# Reading a nanobody interface on a DUF1499 protein

A tryptophan stands out on one helix of our target, a DUF1499 domain-containing protein from Myxococcia. Around it lie smaller nonpolar side chains, lysines and glutamates.

Target sequence: MTTSSCTTASDSARSKPIPKLLPCSDSPNCVSSDSPPGSHFVAPLVIEGSPKVAWATLVEKVSKWPRTEIVSEGKDALSLECRSSFFRFVDDVQVQLRASEGVIAVRSASRVGYTDFGVNRSRVEELRSELQKAGVVR

Starting nanobody: DVQLVESGGGVVQPGGSLRLSCVASGYTGSILFMGWYRQAPGKEREKVAHIFGSGSTDYADSAKGRFTISRDESKNTVYLQMNSLRPEDTAAYYCRAYFFGSIESYWGQGTLVTVSS

Computed backbone of the complex, before any changes:
């Protein structure tokens, strides 16, 4: 009897799912490319060319942002804290390379307050512009 | 496993110089950045300098003009040349590295720098 019902074993121990970004709360101070359509949605960074080159370029750019610290590194992921120059406000930024989807997912959110006056969306769009100028995203 | 080994710390008078070294081994993938951080007693750990895979560099304001980060790719070694040292530079200095595809960044055990008369 040669009927094989084996599931093809993938290297699942090596191919862990990439975690989704933290969801946004109801406050209008969070944007995420993982959000459903609506006021919290921001387009992901669509990779142009090599995912490895796009990721390396992003890491360099965000590392040089003023008042910004990389607080956690993961597989194909960074978490950043961005501080205002005049107040003790902290915004959290998460970026995640999703090479198989051809995108870098992004979330930018304030820790405190209700409105962010569009700062989190503007931060994502400024990052997009920097990466577009570098030729690594569309 | 990735290892980062720092060396070059010591005691120096104000105005003096030290050169720190960090040798990296056991990693896979390309380096996204390597760098130096420091922690003075009672203070939070802070960035001093980064060097990226591109060769580009970045410095904290406190380091600009006095410290120079550089890399010898053939030896997987990153250096921090520290000139015009001040007592406020007294701290434990830590090497940090982040590689493409790694699950975390890596830290060395630190090397102590003491600037005093």

All structures and binding outcomes here are computed predictions, not assay measurements. Numbering runs sequentially along each chain rather than by an antibody scheme.

The tryptophan is target Trp55, and the site includes its helix, from Lys52 to Lys64, and the neighboring strands and turn from Glu73 to Leu78. Each candidate is made from, and compared with, the best design so far, called the template. Substitutions are always in the binder, and the partners they touch always belong to the target.

## The helix face and its flanks

The first candidate combines Ser30His in CDR1 with Phe52Tyr in CDR2. Binder Ser30 hydrogen-bonds to target Lys52, while binder Phe52 rests against Glu60, Ser63 and Lys64. What the pair does, basically, is sharply reduce predicted binding. No reliable bound arrangement emerges, and we cannot assign the loss to either substitution.

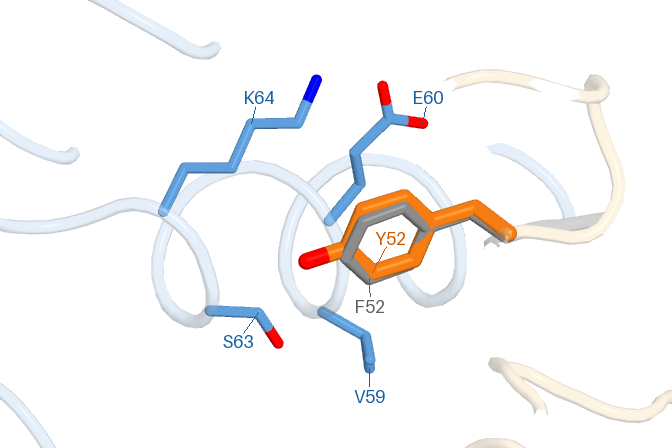
Phe52Tyr is overlaid on the template's pose, with the old side chain gray, the new one orange, and target Val59, Glu60, Ser63 and Lys64 blue. Each close-up shows one of several predicted models, with close polar atoms joined by dashes; some don't hold up in repeat predictions, and the text doesn't count them.

Next come Phe100Ser and Ser102Tyr in CDR3. Phe100 lies against target Lys52, Trp55 and Leu97, and Ser102 shares a backbone hydrogen bond with Lys75. Predicted affinity stands below that of the template. The new serine only grazes Lys52, and the tyrosine brushes Gly74 and Lys75 without the backbone bond. Losing the ring's nonpolar packing, that bond, or both probably explains the drop.

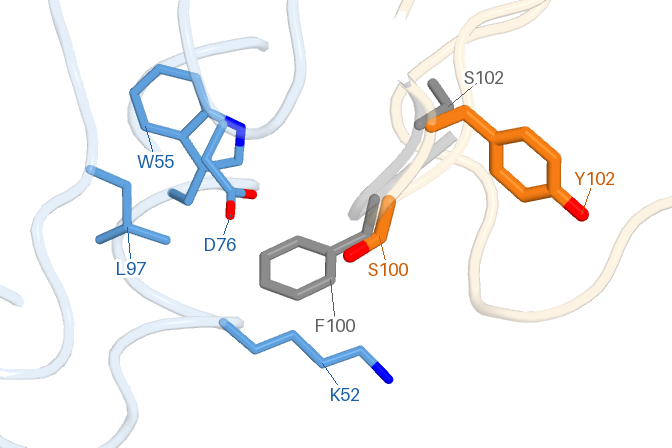
Phe100Ser and Ser102Tyr appear with target Lys52, Trp55, Asp76 and Leu97.

Phe100Tyr alone adds a hydroxyl to the ring that meets target Lys52, Trp55 and Leu97. Under this substitution, the interface is expected to become much weaker. The binder has no dependable placement. A hydroxyl may be costly to accommodate in this particular template, but there are no contacts to confirm that.

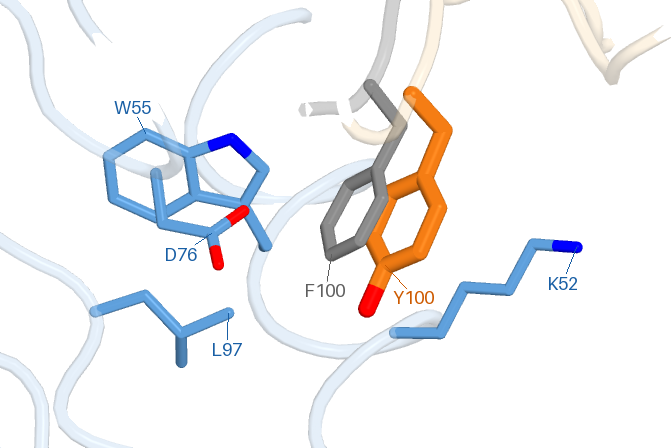
Phe100Tyr is shown beside target Lys52, Trp55 and Leu97.

Phe52Trp and Thr57Tyr enlarge two CDR2 residues, the first lying on target Glu60, Ser63 and Lys64, the second just reaching Lys64. Their effect is a steep fall in predicted binding. The complex is too uncertain to inspect, although the added bulk could crowd the helix.

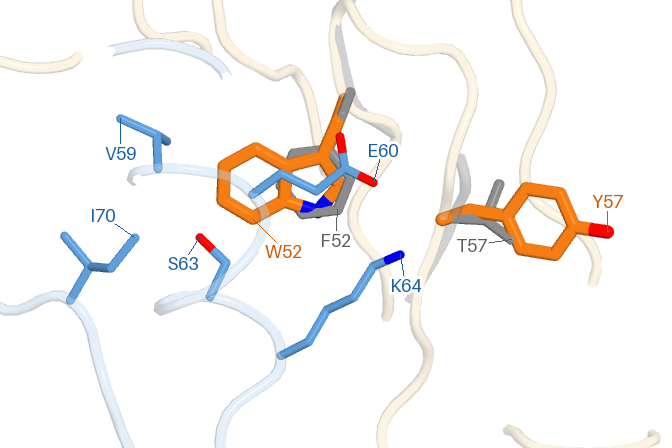
Phe52Trp and Thr57Tyr are overlaid on the template's pose near target Glu60, Ser63 and Lys64.

Ser54Asn alters a hydrogen-bond partner of target Glu60, and Phe100Leu replaces the ring beside Trp55. Modelled affinity falls far below the template's, with no trustworthy pose. Asparagine is longer than serine and leucine lacks a flat aromatic face, so either might spoil the fit.

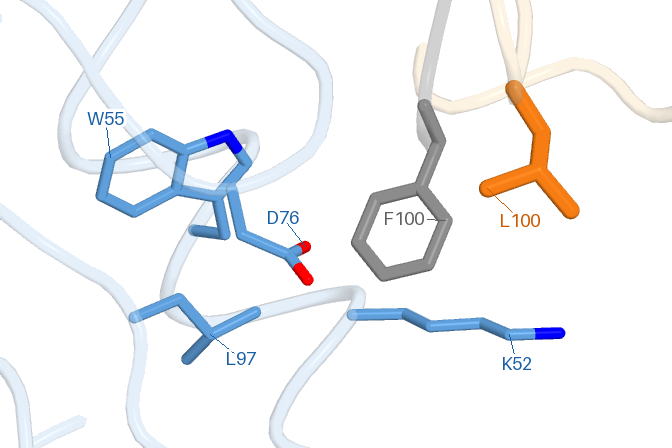
Phe100Leu is drawn with target Lys52, Trp55 and Leu97.

Now consider Ser56Ala with Asp58Glu. Binder Ser56 hydrogen-bonds to target Glu60 and Lys64, and Asp58 leans on Lys64. The interface is predicted to become much weaker, and its geometry is unresolved. Alanine cannot make the serine's side-chain bonds, which is a plausible cause, though the longer acid may contribute.

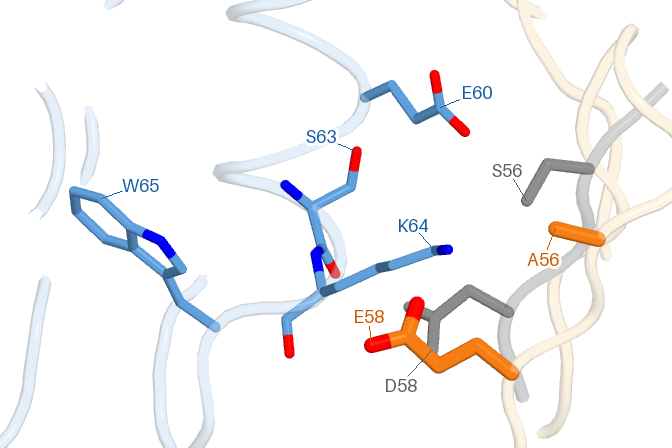
Ser56Ala and Asp58Glu appear beside target Glu60, Ser63 and Lys64.

## Between the helix and the Glu73 strand

Arg96Glu reverses the charge of the residue that forms a salt bridge with target Glu73, while Gly101Pro stiffens a position skimming Lys75 and Asp76. What they do is greatly reduce predicted binding. No credible pose remains. Repulsion between the two glutamates is a reasonable suspect, but proline could also distort CDR3.

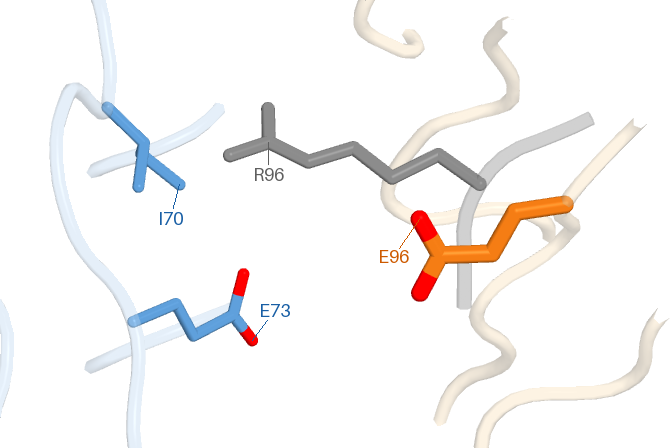
Arg96Glu is shown with target Ile70 and Glu73.

Leu32Phe changes a CDR1 side chain nestled against target Trp55, Ala56 and Val59. Computed affinity stands far below that of the template. The binder cannot be placed with confidence, and since this substitution comes alone, we may infer that a larger, rigid ring fits this patch poorly.

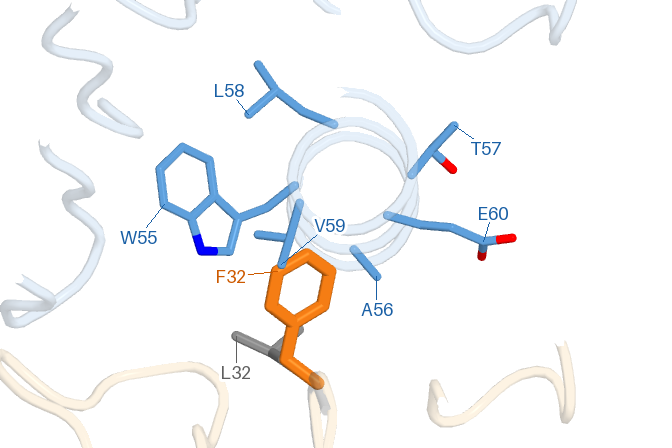
Leu32Phe is overlaid on the template's pose beside target Trp55, Ala56 and Val59.

Ile103Pro affects a CDR3 residue in only light contact with target Glu73, Gly74 and Lys75. Under this substitution, the interface is predicted to become stronger, and the candidate becomes the template. Proline makes the same faint contacts, so they do not explain the gain. Its ring restricts the backbone and perhaps holds the loop in a suitable shape.

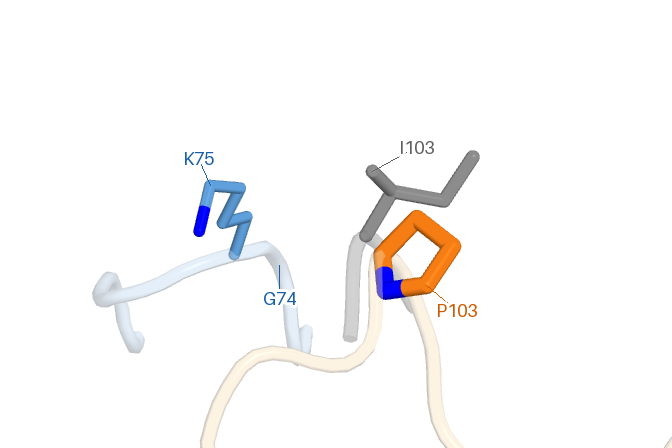
Ile103Pro is drawn next to target Gly74 and Lys75.

Ser30Gln lengthens the hydrogen-bond partner of target Lys52, and Pro103Asp replaces the proline skirting Glu73, Gly74 and Lys75. Together they cut predicted binding severely, leaving no clear pose. Aspartate would free the backbone and bring negative charge near Glu73, yet the glutamine could equally be responsible.

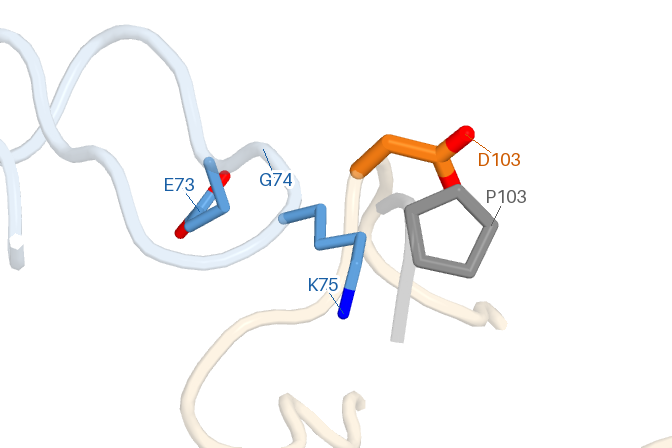
Pro103Asp is overlaid on the template's pose near target Glu73, Gly74 and Lys75.

Phe33Trp enlarges a ring touching target Val59, while Asp58Arg reverses a charge beside Lys64. Expected affinity lies far below the template's. Without a reliable structure, crowding by tryptophan and repulsion between arginine and lysine both remain conjectures.

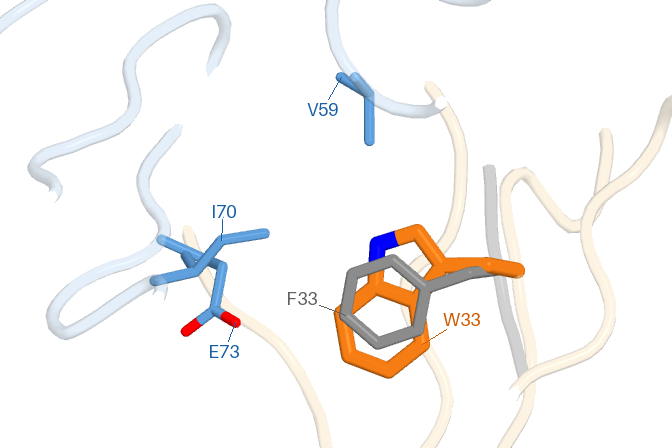
Phe33Trp is overlaid on the template's pose with target Val59, Ile70 and Glu73.

Phe33Tyr and Tyr98Phe add a hydroxyl to one ring and remove it from another. Phe33 touches target Val59, while Tyr98 lies against Glu73 and Leu78 and hydrogen-bonds to the backbone of Gly74 and Ala77. The modelled interface becomes neither appreciably stronger nor weaker, so the template stays. Tyr33 contacts Val59 and Ile70 and gains a hydrogen bond to Glu73, whereas Phe98 keeps only its Glu73 packing. A gain and a loss may be cancelling.

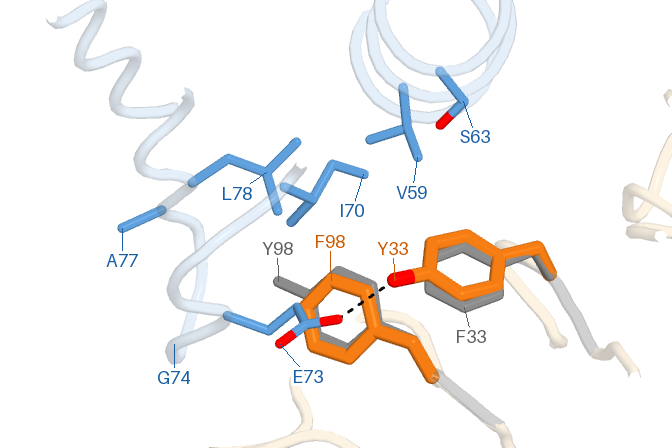
Phe33Tyr and Tyr98Phe appear with target Val59, Ile70, Glu73, Gly74, Ala77 and Leu78.

Another candidate pairs Phe33Tyr, at the ring beside target Val59, with Gly53Tyr, where glycine has no lasting contact. What this pair does is boost predicted binding, and both substitutions enter the template. Tyr33 hydrogen-bonds to Glu73, and Tyr53 settles against target Ala56. The new bond and the extra covered surface could each help, and this time binder Tyr98 is retained.

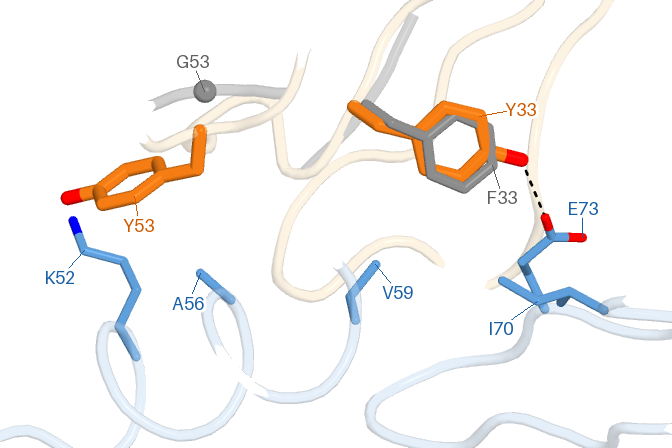
Phe33Tyr and Gly53Tyr are shown with target Ala56, Val59 and Glu73.

Phe52Tyr now comes with Ser105Ala. Binder Phe52 covers target Glu60, Ser63 and Lys64, and Ser105 both touches and hydrogen-bonds to Glu73. Predicted affinity stands above that of the template, so both are carried forward. Tyr52 keeps the same partners, and Ala105 stays against Glu73 without the bond, so the contacts offer no clear explanation. Recall that Phe52Tyr was also in the first candidate: its companion or the surrounding template evidently matters.

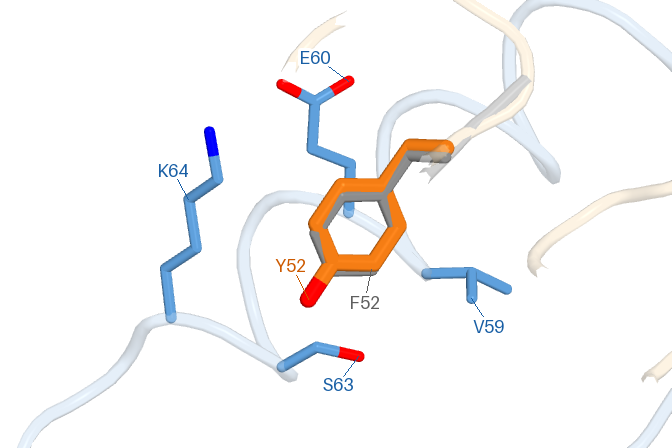
Phe52Tyr is drawn against target Glu60, Ser63 and Lys64.

## CDR3 and the turn around Lys75

Tyr98Arg replaces the ring that contacts target Glu73 and Leu78 and bonds to the backbone of Gly74 and Ala77. Under it, the interface is expected to become much weaker. Arginine forms a salt bridge with Glu73 and keeps the Gly74 bond, but loses Ala77 and Leu78. Elsewhere, binder Tyr33 gains contact with Val59, while Ser102 loses its bond to Lys75 and Ala105 leaves Glu73. A matching charge apparently cannot replace the tyrosine's fit against this turn.

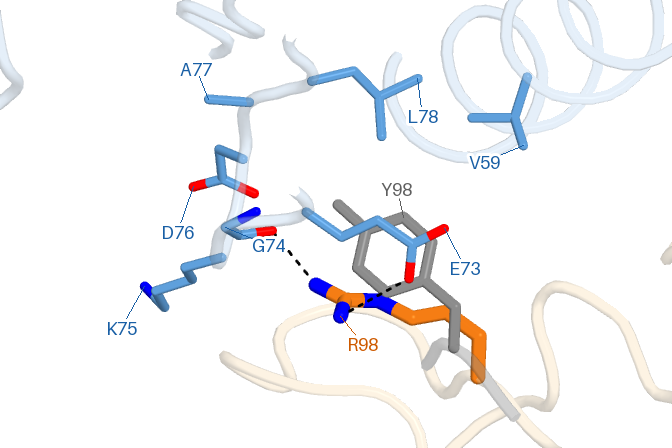
Tyr98Arg appears among target Glu73, Gly74, Lys75, Ala77 and Leu78.

Ser54Gly removes a hydroxyl bonded to target Glu60, and Tyr98Ile replaces the ring bonded to the turn. The result is a large reduction in predicted binding. Gly54 has no stable partner, and Ile98 scarcely reaches Glu73. Binder Ser30 and Phe100 lose packing against Lys52 and Leu97 respectively, and Ser102 loses its Lys75 bond. Binder Leu32 and Tyr33 pick up Val59, and the Thr57 backbone bonds to Lys64, suggesting that the nanobody shifts without recovering what it lost.

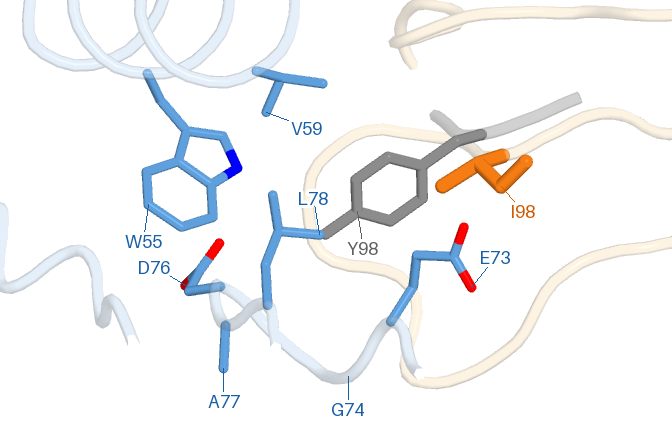
Tyr98Ile is shown with target Glu73, Gly74, Ala77 and Leu78.

Phe100Tyr and Ser102Ala alter the ring on target Lys52, Trp55 and Leu97 and the residue bonded to the Lys75 backbone. Computed affinity stands about level with that of the template, which is kept. Both positions preserve their contacts, although binder Leu32 loses Trp55. Alanine presumably serves because a backbone bond needs no side-chain hydroxyl. Tyr100 was very costly earlier, so its effect seems to depend on the rest of the binder.

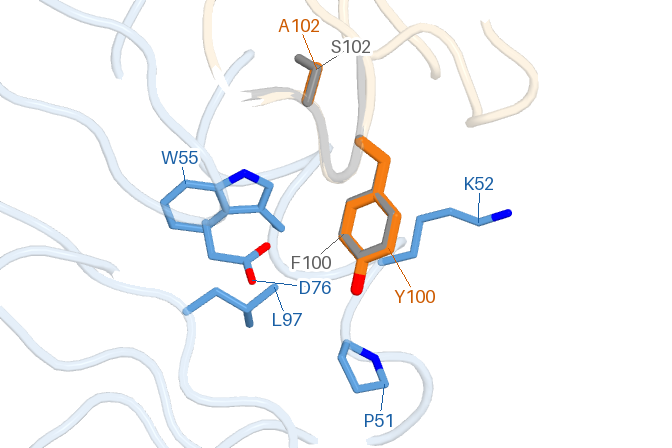
Phe100Tyr and Ser102Ala are drawn with target Lys52, Trp55, Asp76 and Leu97.

Tyr53Gly removes the ring on target Ala56, and Tyr98Leu replaces the one spanning Glu73, Gly74, Ala77 and Leu78. The interface is predicted to become weaker. Gly53 makes no persistent contact, and Leu98 touches only Glu73. Binder Leu32 gains Val59, but Ser30 loses its packing against Lys52 and Ser102 its bond to Lys75. That bond also disappears in the Arg98 and Ile98 candidates, which suggests that Tyr98 helps position the loop.

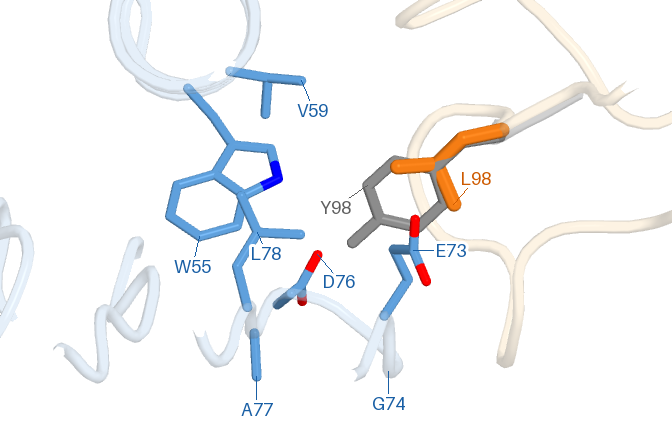
Tyr98Leu appears beside target Glu73, Gly74, Ala77 and Leu78.

## The whole interface

The best design carries Phe33Tyr, Phe52Tyr, Gly53Tyr, Ile103Pro and Ser105Ala. It is predicted to bind far better than the starting nanobody, with a confidently modelled interface.

Final sequence: DVQLVESGGGVVQPGGSLRLSCVASGYTGSILYMGWYRQAPGKEREKVAHIYYSGSTDYADSAKGRFTISRDESKNTVYLQMNSLRPEDTAAYYCRAYFFGSPEAYWGQGTLVTVSS

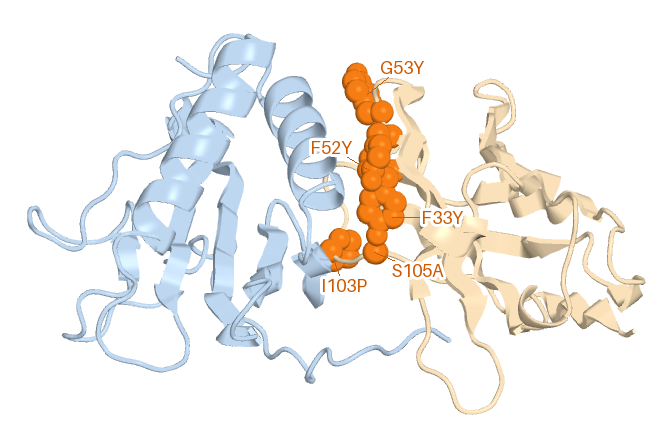
The final complex shows the target in pale blue and the binder in pale orange, with side chains that differ from the start as orange spheres.

Along the helix, the predictions favor nonpolar cover around target Trp55 and Ala56, supplied by binder Leu32, Tyr53 and an aromatic ring at 100. Target Glu60 and Lys64 are met by binder Tyr52, the small hydrogen-bonding Ser54 and Ser56, and Asp58, while binder Ser30 pairs with target Lys52.

At the strands and turn, they favor binder Arg96 and Tyr33 as polar partners for target Glu73, and Tyr98 for both ring packing and hydrogen bonds to the target backbone. Binder position 102 contributes through its backbone, and alanine suffices at 105. Proline at 103 is the only gain demonstrated by a single substitution.

The predictions argue against phenylalanine at binder position 32 and arginine at 98. Less conclusively, because the substitutions come in pairs, they also disfavor tryptophan at 33 or 52, charge reversal at 58 or 96, replacing the serines at 30, 54 or 56, and giving up the aromatic ring at 98 or 100.